# Nanobody swaps against a bacterial lipoprotein

A histidine stands out among the threonine- and glycine-rich strands where this nanobody meets its target, a bacterial lipoprotein. All structures and binding changes here are computational predictions, not measurements.

Target sequence: MKKLFLLLLTAFIFIGCSSDDDTIYDFIGTWSGTYEGSDKGDFNFVVASDGKLTGTMHSTVKDENYVITGNVTDTGDLTGVIGTPSDGDFHGTLTREDKKGTGGWTNSVPTPTRAGTWTGAKNKQ

Starting nanobody: DVQLQESGGGLVQAGGSLRLSCAASGSVSRFLVMGWWRQAPGKEREFVARIFKDGSTLLADSVKGRFTISIDSAENTLALQMNRLKPEDTAVYYCFAWHRGPYWGQGTQVTVSS

Computed backbone of the complex, before any changes:
Amino acid sequence: MKKLFLLLLTAFIFIGCSSDDDTIYDFIGTWSGTYEGSDKGDFNFVVASDGKLTGTMHSTVKDENYVITGNVTDTGDLTGVIGTPSDGDFHGTLTREDKKGTGGWTNSVPTPTRAGTWTGAKNKQ
Amino acid sequence: DVQLQESGGGLVQAGGSLRLSCAASGSVSRFLVMGWWRQAPGKEREFVARIFKDGSTLLADSVKGRFTISIDSAENTLALQMNRLKPEDTAVYYCFAWHRGPYWGQGTQVTVSS
């Protein structure tokens, strides 16, 4: 009993060093929310295991869809673009602890360039 | 805790040039994105240009070919070079930065006379 307890204590210390490889895991999955500003609507995107982001924004004003692509880092930094290859940006921060995100967006299609903010959360799966 | 201050605005005739600068408290290298927005009287604030930490840029269609956004590492500033200015470019120009939240400067007036 006493010797086994001591082994378990040392194993816990050793295991703590090997968990650093799962830093992106909390961001993997589907995220959705709303955006507002000079346009408004909803969005969803998927974060893959390599940090790649793909998704769609839907304008409830224009009744149009826009493609989002980008990347999320293991610290939750989100960098992306709207459309191809120069239409706008979609940037922000995803927070691991509360599984929420905030950021900004711009879209130059159609003219004039529109912009605003977005908020979202990780979907339950 | 982030402070941004624009400078370089003023009055210029159409066809002229101005260079805006934005000084930041601390290193500009910490920002995920920096950019420029502008607001004319009675209008909503509109996007002008942005630069990501990796150096990639995006400019609004209305300013492509006329404006250039850059980071000046020696001065620790964000810059906007504005060439071939038009009366439609008249606005207050705001510096923007993102570091776990948005930060805005107080703005600098640019007036382009015809």
């Amino acid at each position: 009993m006493k010797k086994l307890f001591l082994l378990l204590l040392t194993a816990f210390i050793f295991i703590g060093c090997s968990s650093d490889d799962d830093t992106i895991y909390d961001f993997i999955g589907t995220w959705s929310g709303t955006y507002e500003g000079s346009d408004k609507g909803d969005f969803n995107f998927v974060v893959a295991s390599d940090g790649k982001l793909t998704g769609t924004m839907h304008s409830t004003v224009k009744d149009e869809n826009y493609v989002i692509t980008g990347n999320v880092t293991d610290t939750g930094d989100l960098t992306g673009v709207i459309g191809t290859p120069s239409d706008g940006d979609f940037h922000g921060t995803l927070t691991r602890e509360d599984k929420k995100g905030t950021g900004g967006w711009t879209n130059s299609v159609p003219t004039p360039t529109r912009a605003g903010t977005w908020t979202g959360a990780k979907n339950k799966q | 805790d982030v402070q941004l201050q624009e400078s370089g605005g003023g009055l210029v005739q159409a066809g002229g040039s101005l260079r805006l600068s934005c000084a930041a408290s601390g290193s500009v290298s910490r920002f995920l994105v920096m950019g420029w927005w502008r607001q004319a009287p009675g209008k909503e604030r509109e996007f002008v240009a942005r630069i990501f930490k990796d150096g990639s840029t995006l400019l609004a269609d209305s300013v492509k070919g006329r404006f250039t956004i850059s980071i000046d590492s020696a001065e620790n500033t964000l810059a906007l070079q504005m060439n071939r200015l038009k009366p439609e470019d008249t606005a207050v120009y705001y510096c923007f930065a993102w570091h776990r939240g948005p930060y805005w400067g107080q703005g600098t007036q640019v007036t382009v006379s015809s």

That histidine is the target's His91. Numbering is sequential along each chain, with no antibody scheme. Every swap is made in the nanobody's best version so far, called the parent sequence.

## 1. V33I

This CDR1 swap is predicted to be harmful. Binder Val33 rests against target His91, whereas the isoleucine variant has no reliable docked position. There may be no room for an extra carbon.

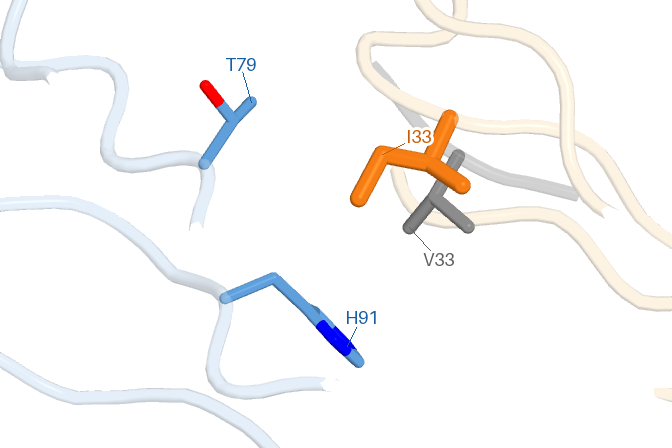
V33I beside target Thr79 and His91, with the old side chain gray, the new one orange and target residues blue. The close-ups each come from a single predicted structure, whose polar contacts are dashed; a bond that most other predictions lack is treated as absent in the text.

## 2. W98Q

The calculation disfavors W98Q in CDR3. Binder Trp98 lies against target His91, Gly92, Thr102 and Gly103 and hydrogen-bonds to Thr93. With glutamine, placement becomes uncertain, suggesting that a flexible amide cannot replace a flat ring on these strands.

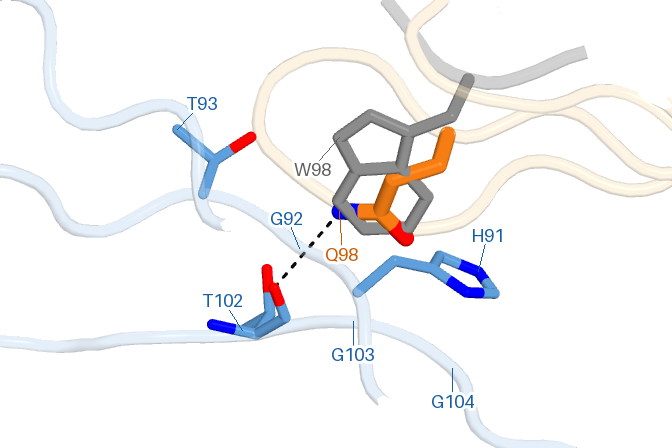
W98Q with target His91, Gly92, Thr93, Thr102 and Gly103.

## 3. L32F, F52L, R100G

These swaps, one in each CDR, give a predicted gain and enter the parent sequence. Binder Phe32 keeps leucine's contact with target Thr79 and trades Asp77 for His91. Binder Leu52 stays on target Asp89 but leaves Thr79. Binder Arg100's hydrogen bond to the target's Thr75 backbone gives way to one from the Gly100 backbone to target Thr93.

Elsewhere, binder Arg50 loses its packing against target Asp89 and gains a hydrogen bond to Thr106, while binder Leu58 moves from target Gly88 to Ser108 and Thr113. This trial alone cannot divide the credit.

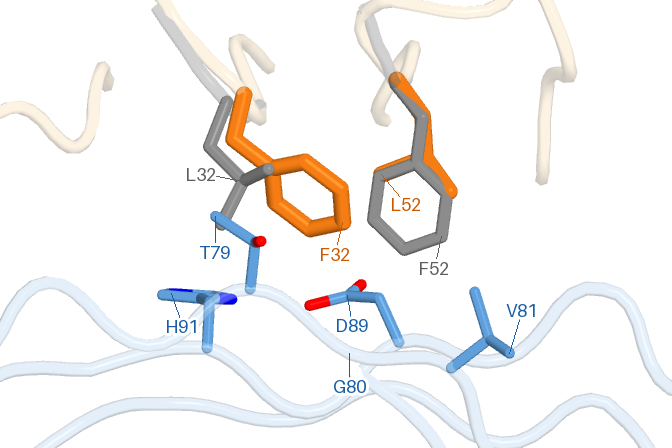
L32F and F52L near target Thr79, Asp89 and His91, with the old binder laid onto the new pose.

## 4. W98F

W98F is predicted to be strongly beneficial and is carried forward. The smaller CDR3 ring keeps target His91 and Gly92 while releasing Thr102 and Gly103. In CDR2, binder Leu52 and Asp54 now touch target Pro85, and binder Arg50 hydrogen-bonds to that proline's backbone. A compact aromatic may let the nanobody settle closer to this loop.

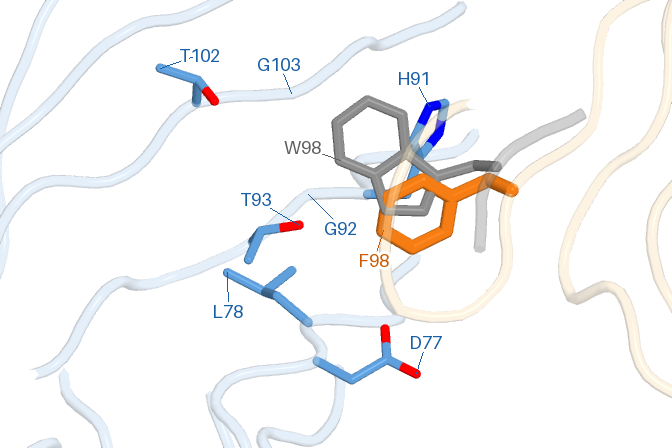
W98F with target His91, Gly92, Thr102 and Gly103.

## 5. H99Y

H99Y in CDR3 brings a predicted loss. Binder His99 only grazes target Asp77, and tyrosine finds no lasting contact. The neighboring binder Gly100 loses a backbone hydrogen bond to Asp77, so the larger ring may displace the loop.

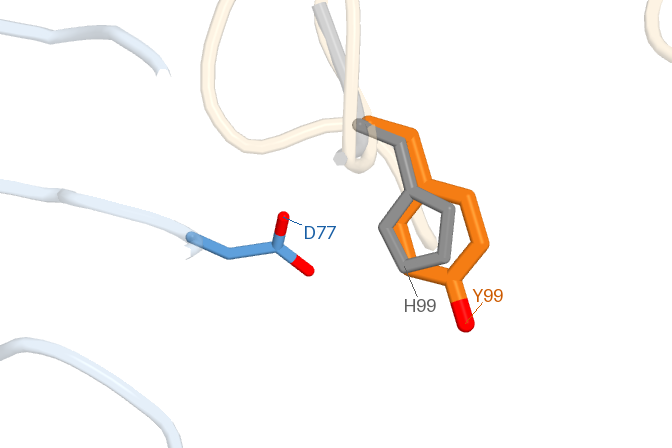
H99Y beside target Asp77.

## 6. F32L, V33E, G100R

The calculation strongly disfavors this combination. In the parent sequence, CDR1's Phe32 and Val33 both meet target His91, and CDR3's Gly100 bonds through its backbone to target Asp77 and Thr93. The variant cannot be placed reliably. Burying glutamate's charge could be costly, but that swap is not tested alone.

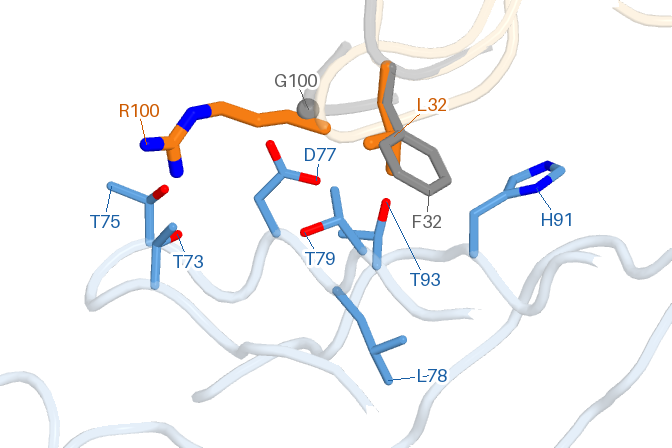
F32L and G100R near target Asp77, Thr79, His91 and Thr93, overlaid on the earlier pose.

## 7. G101A

Adding a methyl group in CDR3 through G101A is predicted to be helpful, and the parent sequence adopts it. Glycine and alanine alike merely brush target Thr93, so the contacts do not explain the gain. Alanine might stiffen the loop.

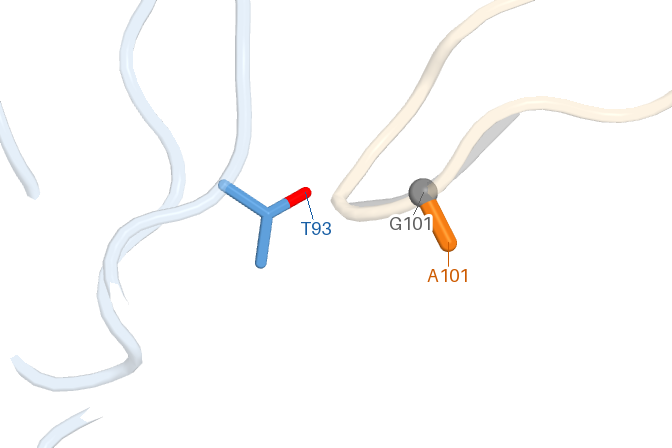
G101A beside target Thr93.

## 8. L52K

A large predicted loss follows L52K in CDR2. Binder Leu52 sits against target Pro85 and Asp89, while lysine leaves no dependable complex. Despite the nearby acid, this spot appears to suit nonpolar packing better than a positive charge.

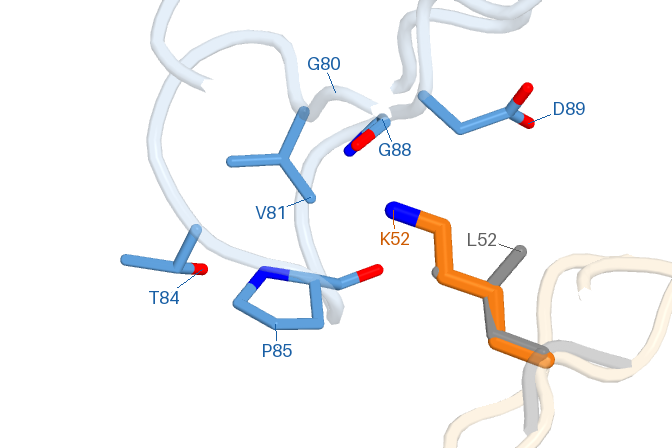
L52K near target Pro85 and Asp89, overlaid on the earlier pose.

## 9. R50D

Reversing this CDR2 charge is predicted to be highly deleterious. Binder Arg50 forms a salt bridge with target Asp89 and hydrogen-bonds to Thr106 and the Pro85 backbone. The aspartate variant has no convincing fit, plausibly because it is short, lacks arginine's hydrogen-bond donors and repels Asp89.

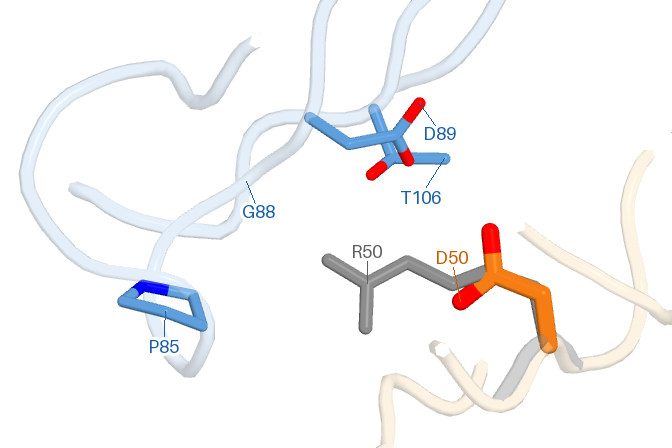
R50D near target Pro85, Asp89 and Thr106, overlaid on the earlier pose.

## 10. R50N

R50N is also strongly disfavored by the calculation. Arginine's links to target Pro85, Asp89 and Thr106 again give way to an uncertain arrangement. Asparagine is uncharged, so repulsion cannot explain both losses, and arginine's reach and positive charge probably matter.

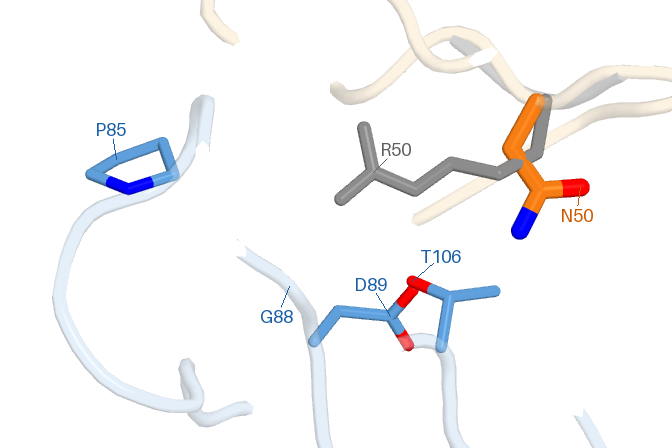
R50N near target Pro85, Asp89 and Thr106, overlaid on the earlier pose.

## 11. G100Y

G100Y in CDR3 is predicted to be very harmful. Tyrosine leans on target Thr75 and Asp77 and keeps glycine's backbone hydrogen bond to Thr93, but loses the one to Asp77. Added surface seems a poor exchange for the close approach that glycine allows.

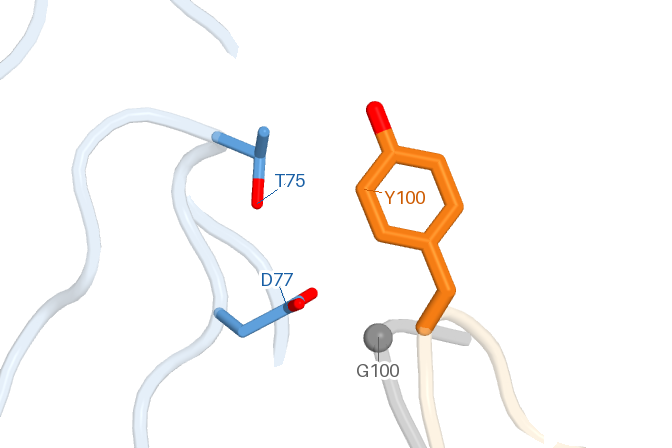
G100Y with target Thr75 and Asp77.

## 12. L52G, S56I, L58K

Together, these CDR2 swaps produce a large predicted loss. Beforehand, binder Leu52 and Ser56 touch target Pro85, and binder Leu58 meets target Ser108 and Thr113. Afterward, no trustworthy placement emerges. Removing both leucines may strip away useful packing, though the individual effects are unresolved.

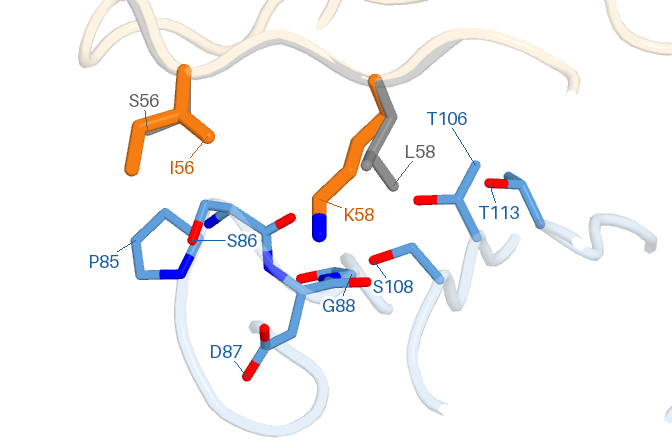
L58K and S56I near target Pro85, Ser108 and Thr113, overlaid on the earlier pose.

## 13. R50T, L59Y, F96W

This set is predicted to be severely deleterious. It alters binder Arg50, which pairs with target Asp89; CDR2's Leu59, whose backbone bonds to target Thr113; and CDR3's Phe96, which touches target His91. The variant's position is undetermined. Losing arginine could suffice, judging by trials 9 and 10, but the other swaps may contribute.

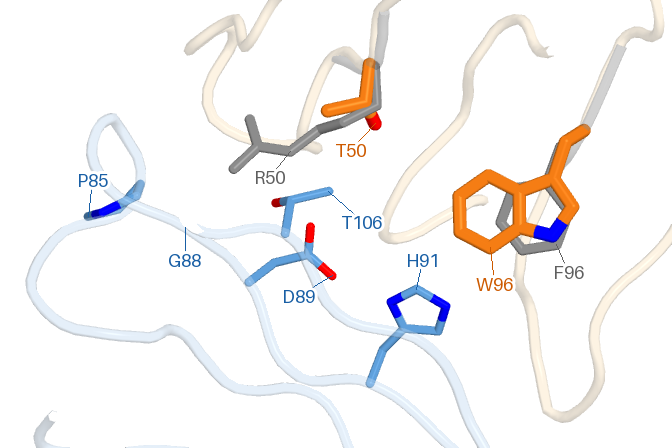
R50T and F96W near target Asp89, His91 and Thr106, overlaid on the earlier pose.

## 14. F96L

The calculation heavily disfavors F96L in CDR3. Leucine fails to maintain phenylalanine's contact with target His91, and binder Gly100 loses its bond to target Asp77. Although binder Leu58 picks up target Thr106, the ring seems important for seating CDR3.

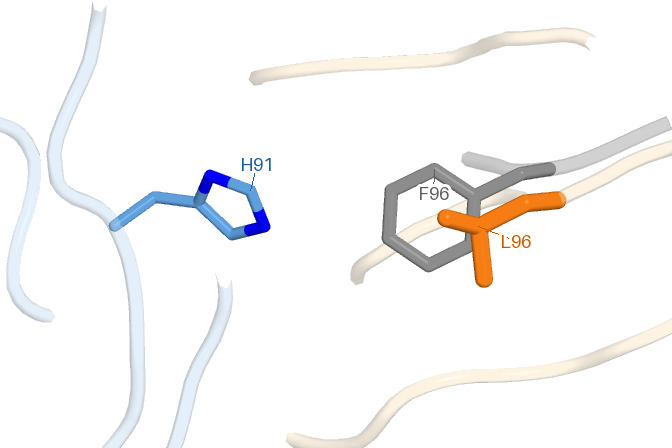
F96L beside target His91.

## 15. F32L

Reverting this CDR1 position alone causes a large predicted loss. Leucine retains target Thr79 but not His91. Binder Phe96 also leaves His91, and binder Gly100 loses its bond to target Asp77. New packing elsewhere, on target Asp89, Gly103 and Thr106, apparently cannot compensate. This supports a role for L32F in trial 3's gain.

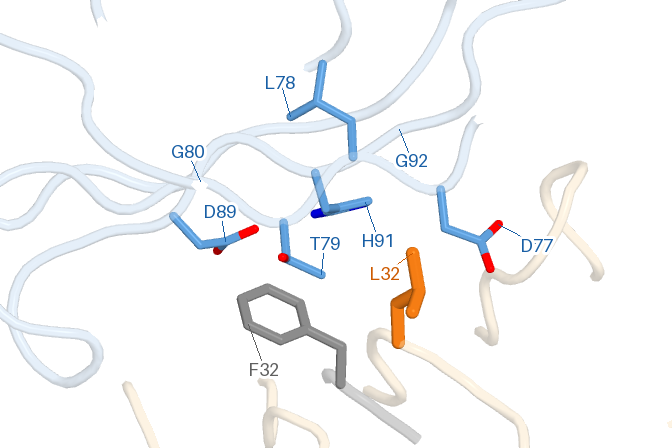
F32L with target Asp77, Thr79 and His91.

## 16. S56E, L59F, F96Y

These swaps in CDR2 and CDR3 are predicted to be very harmful together. Binder Glu56 still touches target Pro85, binder Phe59 keeps the backbone bond to target Thr113, and binder Tyr96 adds a hydrogen bond while staying against target His91. However, binder Gly100 loses its bond to target Asp77. That loss, or added negative charge near an acidic loop, might be responsible, but no swap is isolated.

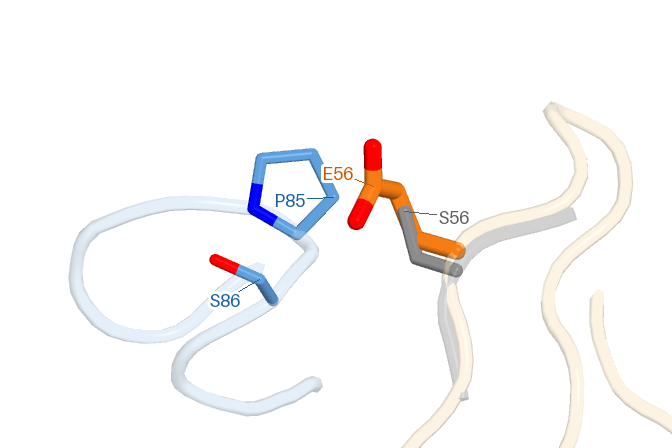
S56E with target Pro85 and Ser86.

## The resulting design

The best design carries L32F, F52L, W98F, R100G and G101A. It shows a large predicted gain over the start, with a confidently modelled interface.

Final nanobody: DVQLQESGGGLVQAGGSLRLSCAASGSVSRFFVMGWWRQAPGKEREFVARILKDGSTLLADSVKGRFTISIDSAENTLALQMNRLKPEDTAVYYCFAFHGAPYWGQGTQVTVSS

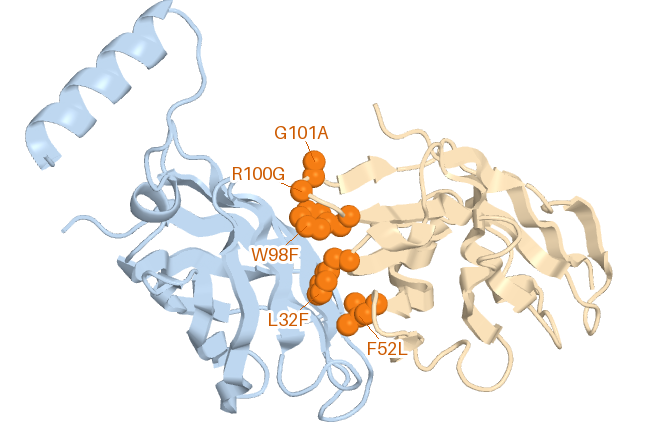
The final complex, with the target pale blue, the binder pale orange and side chains that differ from the start as orange spheres.

## What this target wants

The predictions favor surrounding target His91 with nonpolar side chains: phenylalanines at binder positions 32, 96 and 98, and a compact valine at 33. In CDR2, they favor Arg50 reaching target Asp89, Thr106 and the Pro85 backbone, with nonpolar Leu52 alongside. In CDR3, they favor Gly100, whose backbone bonds to target Asp77 and Thr93, followed by alanine. Framework Trp37, Phe47 and Asp61 contact the target's Pro112 to Ala115 stretch, though no trial varies them.

By the same predictions, a binder should avoid short replacements for Arg50, lysine at 52, leucine at 32 or 96, glutamine at 98, and extra bulk at 33, 99 or 100.